Side-chain replacements in a minibinder directed at a diphthamide synthase domain-containing protein

The target was a bacterial diphthamide synthase domain-containing protein with the sequence: MLSHLRGRGVESVVFGDIFLEDVRAFREKNLASVGMRGAFPLWGINSQQVADNFVRLGFKALVVCVDTEVLNATFVGREFNEEFLRMLPADVDPCGENGEFHTFVYDGPIFRQSVSFERGRVVLREERFCFCDLLPRR

The starting minibinder, 65 residues long, had the sequence: MRKVEEVRADDGTIYPFEDRSEVRRFEKRSSLGFALLLLAAAETEEDEVVVVDSRGDVFRVRLER

All structures and outcomes described here were predicted computationally and have not been verified by measurement.

The first mutant combined L32V, V50A and V52I, and was predicted to bind more tightly than the starting design. In the binder's second helix, Val32 stayed against target Phe54, Phe80 and Cys95, exchanging target Ala51 and Thr103 for Val50. On the second strand, Ala50 lost target Val10, while the larger Ile52 reached target Met1 and Val13 as well as Phe15. Backbone pairing with target Ser12, Val14 and Gly16 persisted. The nonpolar side chains may have fitted better overall, and all three replacements were carried forward.

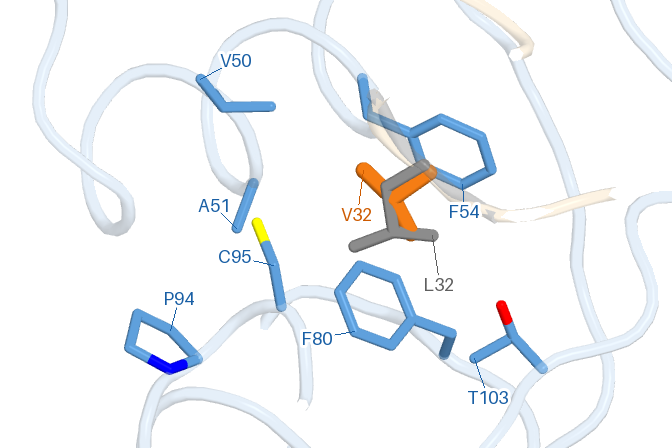
Binder L32V, with the old side chain in gray, the new one in orange, and target residues including Val50, Phe54, Phe80 and Cys95 in blue. Each close-up shows one of several predicted models, with close polar atoms joined by dashes; the text goes by what most predictions agree on, which may be fewer bonds.

Following A42Y, V51Y and E64Q, the target was expected to be bound far worse than by the best design so far. Neither tyrosine made substantial contact, and Gln64 gave up a salt bridge to target Arg112. Binder Val4 also lost its backbone hydrogen bond to target Ile110, suggesting a looser hold on that loop. The mutant was discarded.

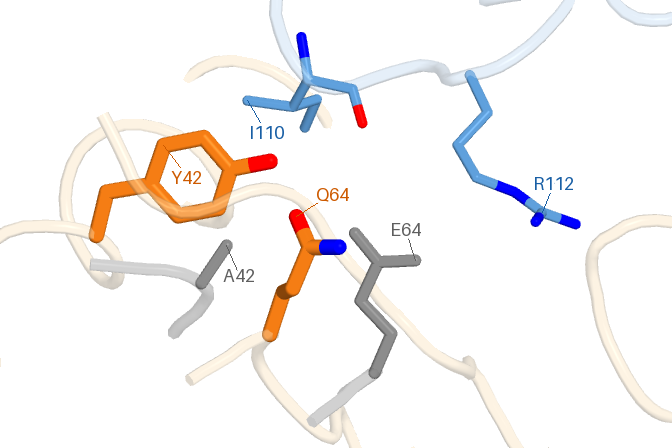
Binder A42Y and E64Q, with target Ile110 and Arg112.

The replacements R20E, V23L and E46D seemed favorable to predicted binding. In the first helix, Leu23 lay against target Leu134, Leu135 and Pro136, whereas valine had met Phe104. Glu20 kept contact with target Pro136 and removed a positive charge near target Arg138, plausibly relieving repulsion. Asp46 retained a hydrogen bond to target Ser12 and a salt bridge to target Arg37. These contributions could not be separated, and the mutant became the best design so far.

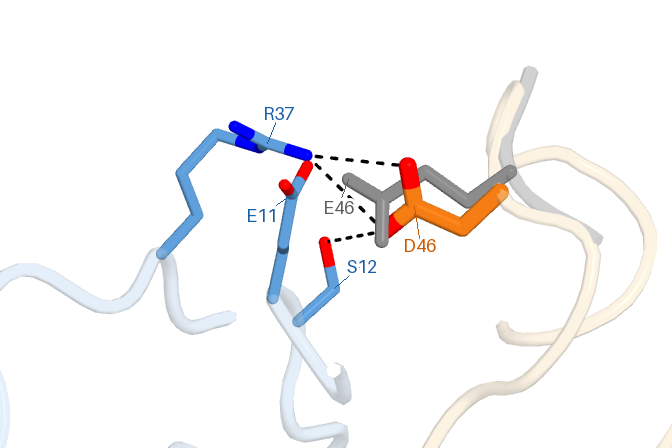
Binder E46D, with target Glu11, Ser12 and Arg37.

Modelled binding moved downward after S30A, L37A and D53Y. Leu37 had covered target Val14, Gly16, Pro41 and Leu42, a patch that alanine scarcely reached. Ala30 bonded to the backbone of target Val105 but lacked serine's bond to target Thr103. Tyr53 settled against target Gly16, apparently without making up for these losses, and none of the replacements was kept.

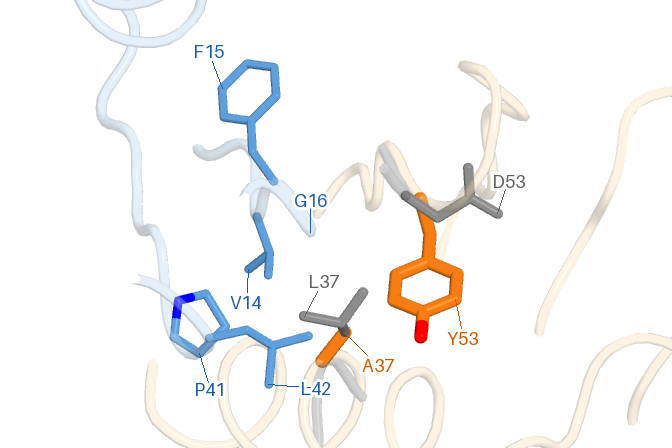
Binder L37A and D53Y, with target Val14, Gly16, Pro41 and Leu42.

With F26Y, G33D and D46S, the binder was predicted to bind about as tightly as the best design so far, which was retained. Tyr26 remained against target Phe104 and added a hydrogen bond to the backbone of target Val105. Asp33 brought a like charge near target Glu97, while Ser46 removed one near target Glu11 but lost the bridge to target Arg37. These effects may have been small or may have cancelled.

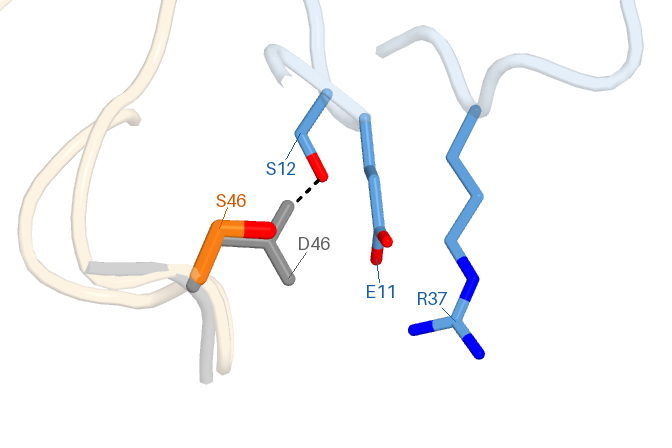
Binder D46S, with target Glu11, Ser12 and Arg37.

After Y15N, A35G and L36Y, the target was predicted to be bound far worse. Asn15 lost target Phe111, and Gly35 lacked the methyl group that had rested on target Phe54, Phe59 and Val105. Tyr36 hydrogen-bonded to target Asn53 but left target Val50 and Phe59, and the binder shifted in its site. Lost hydrophobic contact was a likely cause, perhaps compounded by glycine loosening the helix. The mutant was rejected.

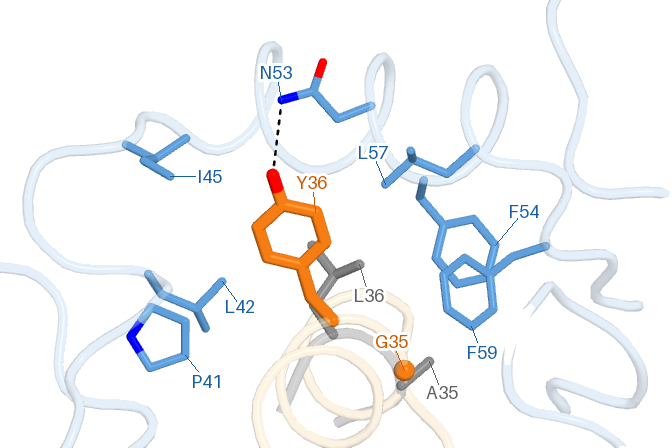
Binder L36Y and A35G, with target Leu42, Asn53, Phe54 and Phe59.

Placed in the best design so far, L23E, L36M and V49P appeared unfavorable to computed binding and were dropped. Glu23 abandoned the nonpolar target stretch from Leu134 to Pro136, and Met36 traded target Leu42 and Val50 for Phe54 and Leu57. Pro49 still touched target Ser12, although proline generally suits a strand poorly.

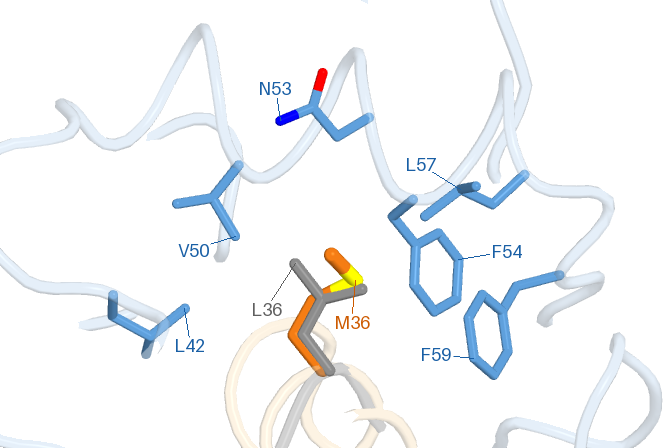
Binder L36M, with target Leu42, Val50, Phe54, Leu57 and Phe59.

Predicted binding fell after L23R, S30I and D46E, which were not adopted. Arg23 only grazed the surface that leucine had covered. Ile30 touched target Val105 but lost serine's hydrogen bonds to the backbone of target Thr103 and Val105, presumably for want of a hydroxyl group. Glu46 preserved the bridge to target Arg37.

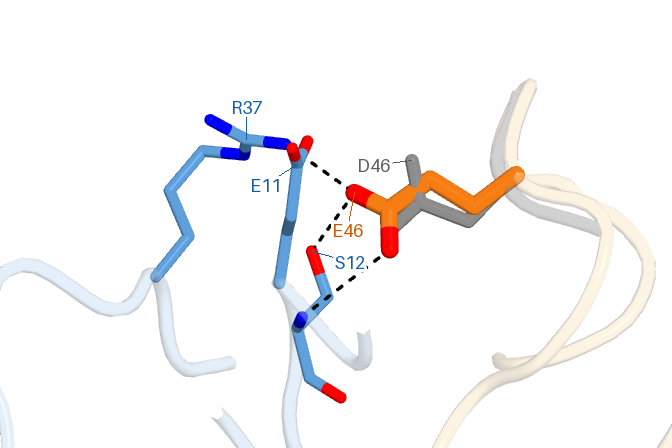
Binder D46E, with target Glu11, Ser12 and Arg37.

The mutant carrying R24V, L39K and I52L was expected to bind less tightly and was set aside. Val24 lost arginine's salt bridge to target Asp133 and its hydrogen bond to the backbone of target Leu134. Lys39 placed a charged side chain among target Leu57, Phe59 and Ile110, probably a poor setting for it. Leu52 maintained the strand pairing but no longer reached target Val13.

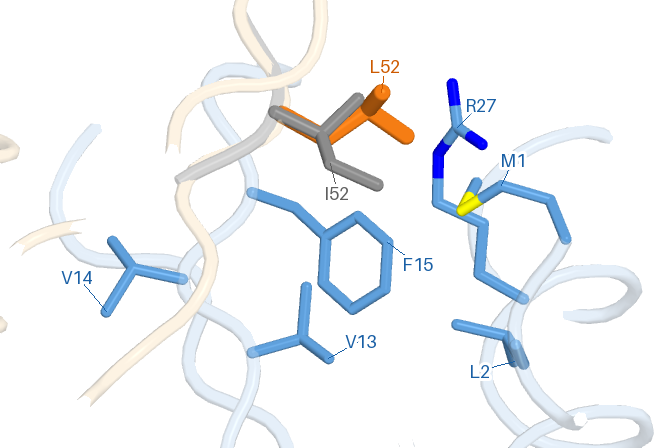
Binder I52L, with target Met1, Val13, Val14 and Phe15.

Following R24N, A50V and E64Q, the target was predicted to be bound worse, so the best design so far stood. Asn24 lost the links to target Asp133 and Leu134, whereas binder Val50 regained target Val10. Position 64 only brushed target Arg112 in either form. The contacts pointed to the removal of Arg24, although that replacement was not tested alone.

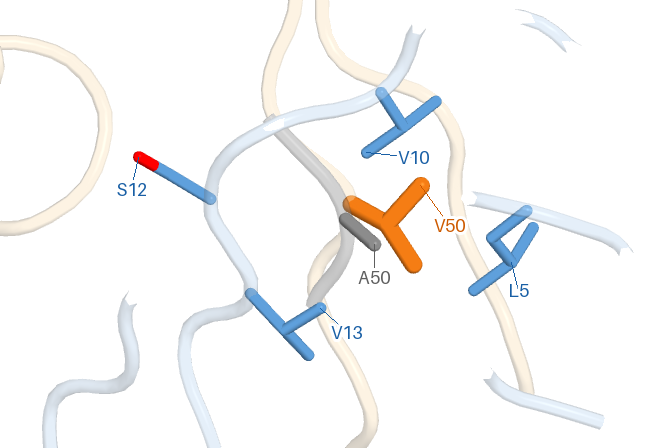
Binder A50V, with target Leu5, Val10, Ser12 and Val13.

Together, F26I, E27I and V51F seemed strongly unfavorable to modelled binding and were discarded. Both isoleucines kept contact with target Phe104, Ile27 stayed against target Leu134, and Phe51 met target Val14 more fully than valine had. Binder Arg24 lost its bonds to target Asp133 and Leu134, but the contacts did not readily explain so large a decline.

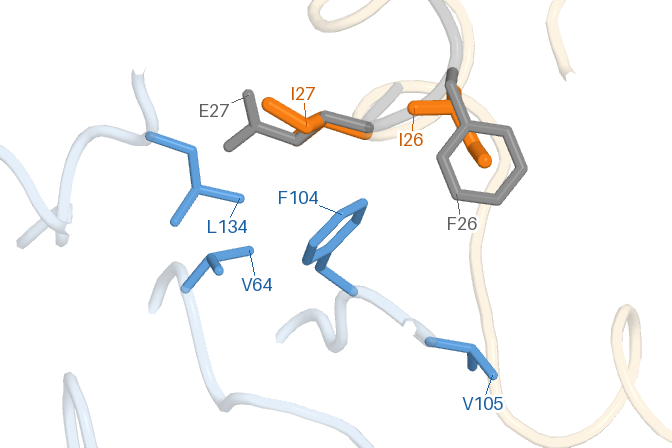
Binder E27I and F26I, with target Val64, Phe104, Val105 and Leu134.

Computed binding moved neither up nor down to any clear extent after M1I, V4L and E5I. Ile1 still lay on target Pro109, and Leu4 kept the backbone hydrogen bond to target Ile110. Ile5 lost a salt bridge to target Arg112, which therefore appeared dispensable in this combination. The best design so far was unchanged.

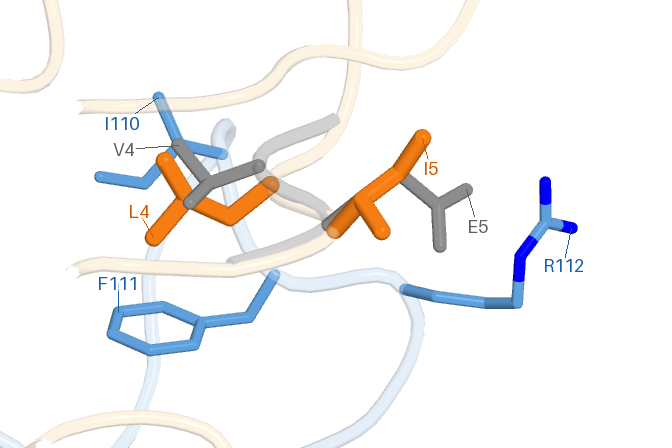
Binder V4L and E5I, with target Ile110, Phe111 and Arg112.

Following F26V, S30Y and V49Q, the binder was predicted to bind far less tightly. Val26 no longer reached target Phe104. Tyr30 spread over target Phe104, Val105 and Val115 but lost the bond to Thr103, while Gln49 added a hydrogen bond to target Ser12. Binder Val32 and Ala40 also parted from target Val50 and Val14, respectively, suggesting a less well seated second helix. The mutant was not kept.

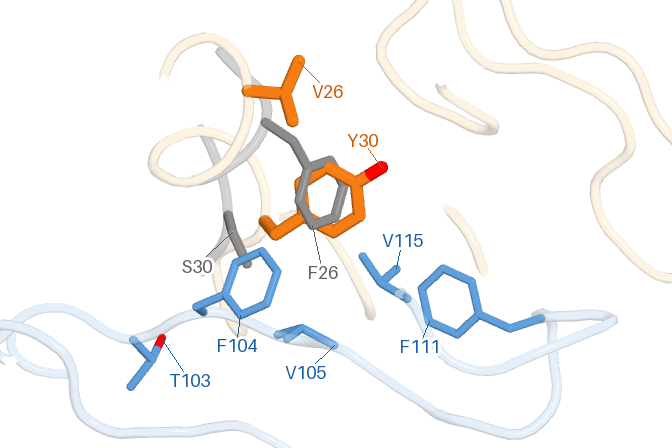
Binder S30Y and F26V, with target Thr103, Phe104, Val105 and Val115.

With S30A, A41Y and I52W, the target was expected to be bound far worse. Ala30 lost serine's hydrogen bonds, and Tyr41 found no lasting partner. Trp52 preserved the strand pairing but exchanged target Val13 for Leu2. Binder Val32, Leu36 and Ala40 each lost some contact, possibly because the added rings were hard to accommodate. These replacements were rejected.

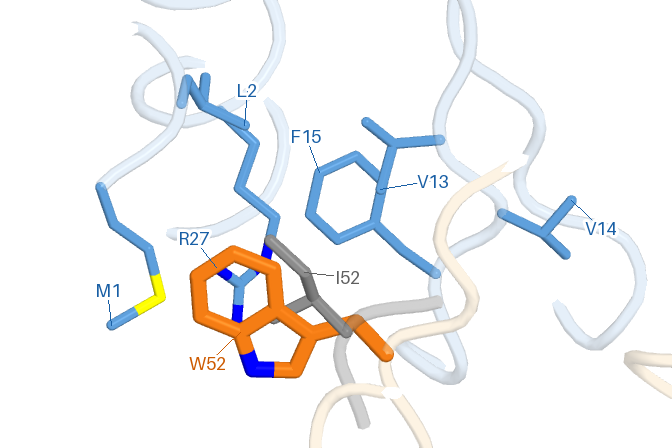
Binder I52W, with target Met1, Leu2, Val13 and Phe15.

The combination of V4L, D46G and S54R appeared inconsequential for predicted binding and was not carried forward. Leu4 again held target Ile110. Gly46 lost its links to target Ser12 and Arg37 but also removed the like charge beside target Glu11. Arg54 formed a new salt bridge to target Glu97, which may have offset any net cost.

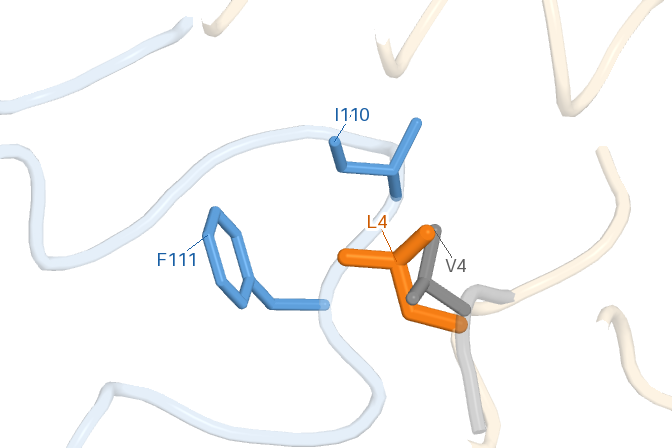
Binder V4L, with target Ile110 and Phe111.

Modelled binding declined after Y15H, E18F and R60N, and the mutant was dropped. His15 lost target Phe111, although binder Phe17 and Phe18 now touched it. Asn60 removed a like charge near target Arg8 but surrendered close contact with target Leu5 and Arg8, so arginine's long side chain may have been useful despite its charge. The first helix also lost contacts with target Asp133 and Leu135.

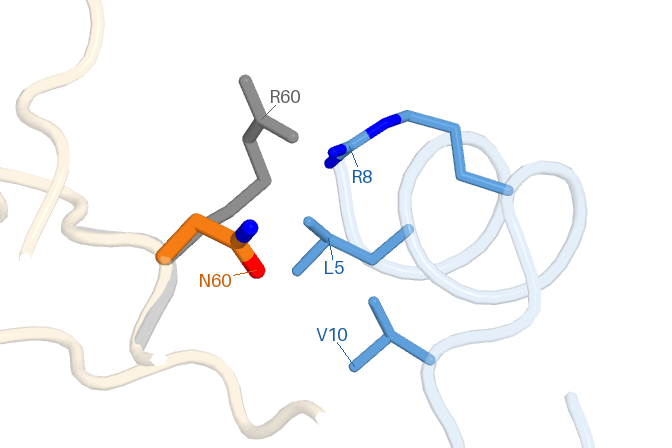
Binder R60N, with target Leu5, Arg8 and Val10.

The mutant bearing F17Y, A35P and L37I was predicted to bind far less tightly and was discarded. It could not be placed reliably on the target, so its contacts were unknown. Ala35 had faced target Phe54, Phe59 and Val105, and proline there may have broken the second helix, although the other replacements could also have contributed.

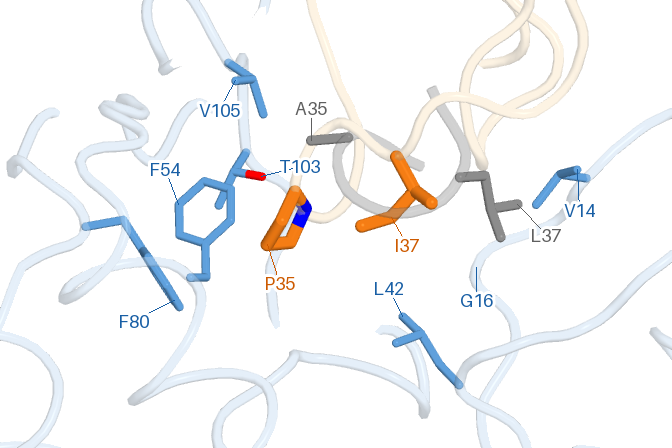
Binder L37I and A35P, with target Val14, Leu42, Phe54 and Val105.

Following L23R, D46E and S54D, the target was expected to be bound about as well as by the best design so far, which was retained. Of leucine's partners, Arg23 kept only target Leu134. Glu46 still bridged to target Arg37, and Asp54 placed a like charge near target Glu97. Binder Arg24 lost its bonds to target Asp133 and Leu134, which argued against their being essential. The earlier mutant combining L23R and D46E with S30I had fared worse, implicating S30I unless S54D compensated here.

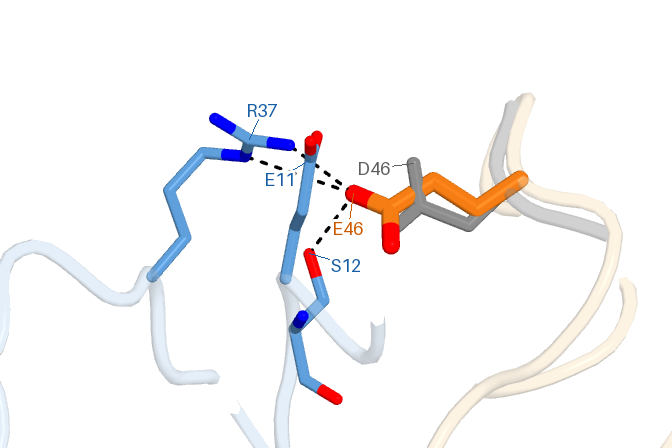
Binder D46E, with target Glu11, Ser12 and Arg37.

The best design overall carried R20E, V23L, L32V, E46D, V50A and V52I. Its interface was modelled with confidence, and it was predicted to bind far better than the starting design. Its sequence was: MRKVEEVRADDGTIYPFEDESELRRFEKRSSVGFALLLLAAAETEDDEVAVIDSRGDVFRVRLER

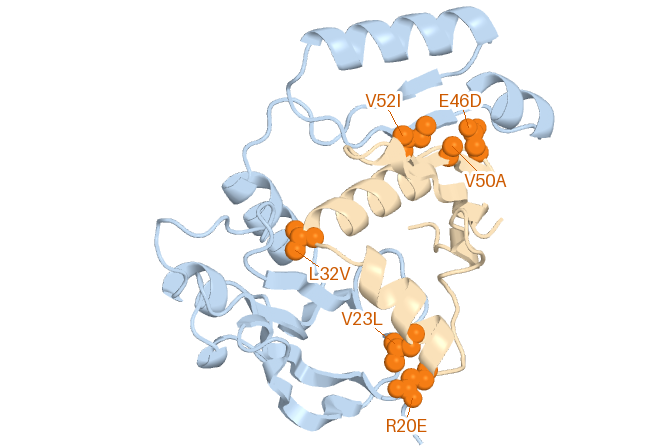
The final complex, with the target in pale blue, the binder in pale orange, and side chains that differ from the start as orange spheres.

Overall, the predictions favored a nonpolar second helix in the binder, with Val32, Ala35, Leu36, Leu37 and Leu39 covering the target surface around Val14, Leu42, Phe54, Phe59 and Ile110. They also favored a strand paired with the target backbone from Ser12 to Gly16, bearing alanine at binder position 50 and isoleucine at 52. A small hydrogen-bonding serine suited binder position 30, beside target Thr103 and Val105, and an aromatic ring suited position 26, against target Phe104. Binder Tyr15, Glu20, Leu23 and Arg24 belonged to the preferred combination, although position 23 could accept arginine, and positions 1, 4, 5, 46 and 54 tolerated change. The predictions disfavored glycine or proline at binder position 35, loss of Leu37, lysine at 39, and added aromatic bulk at 41, 42, 51 or 52. Because replacements were always made in groups, each of these preferences remained an inference.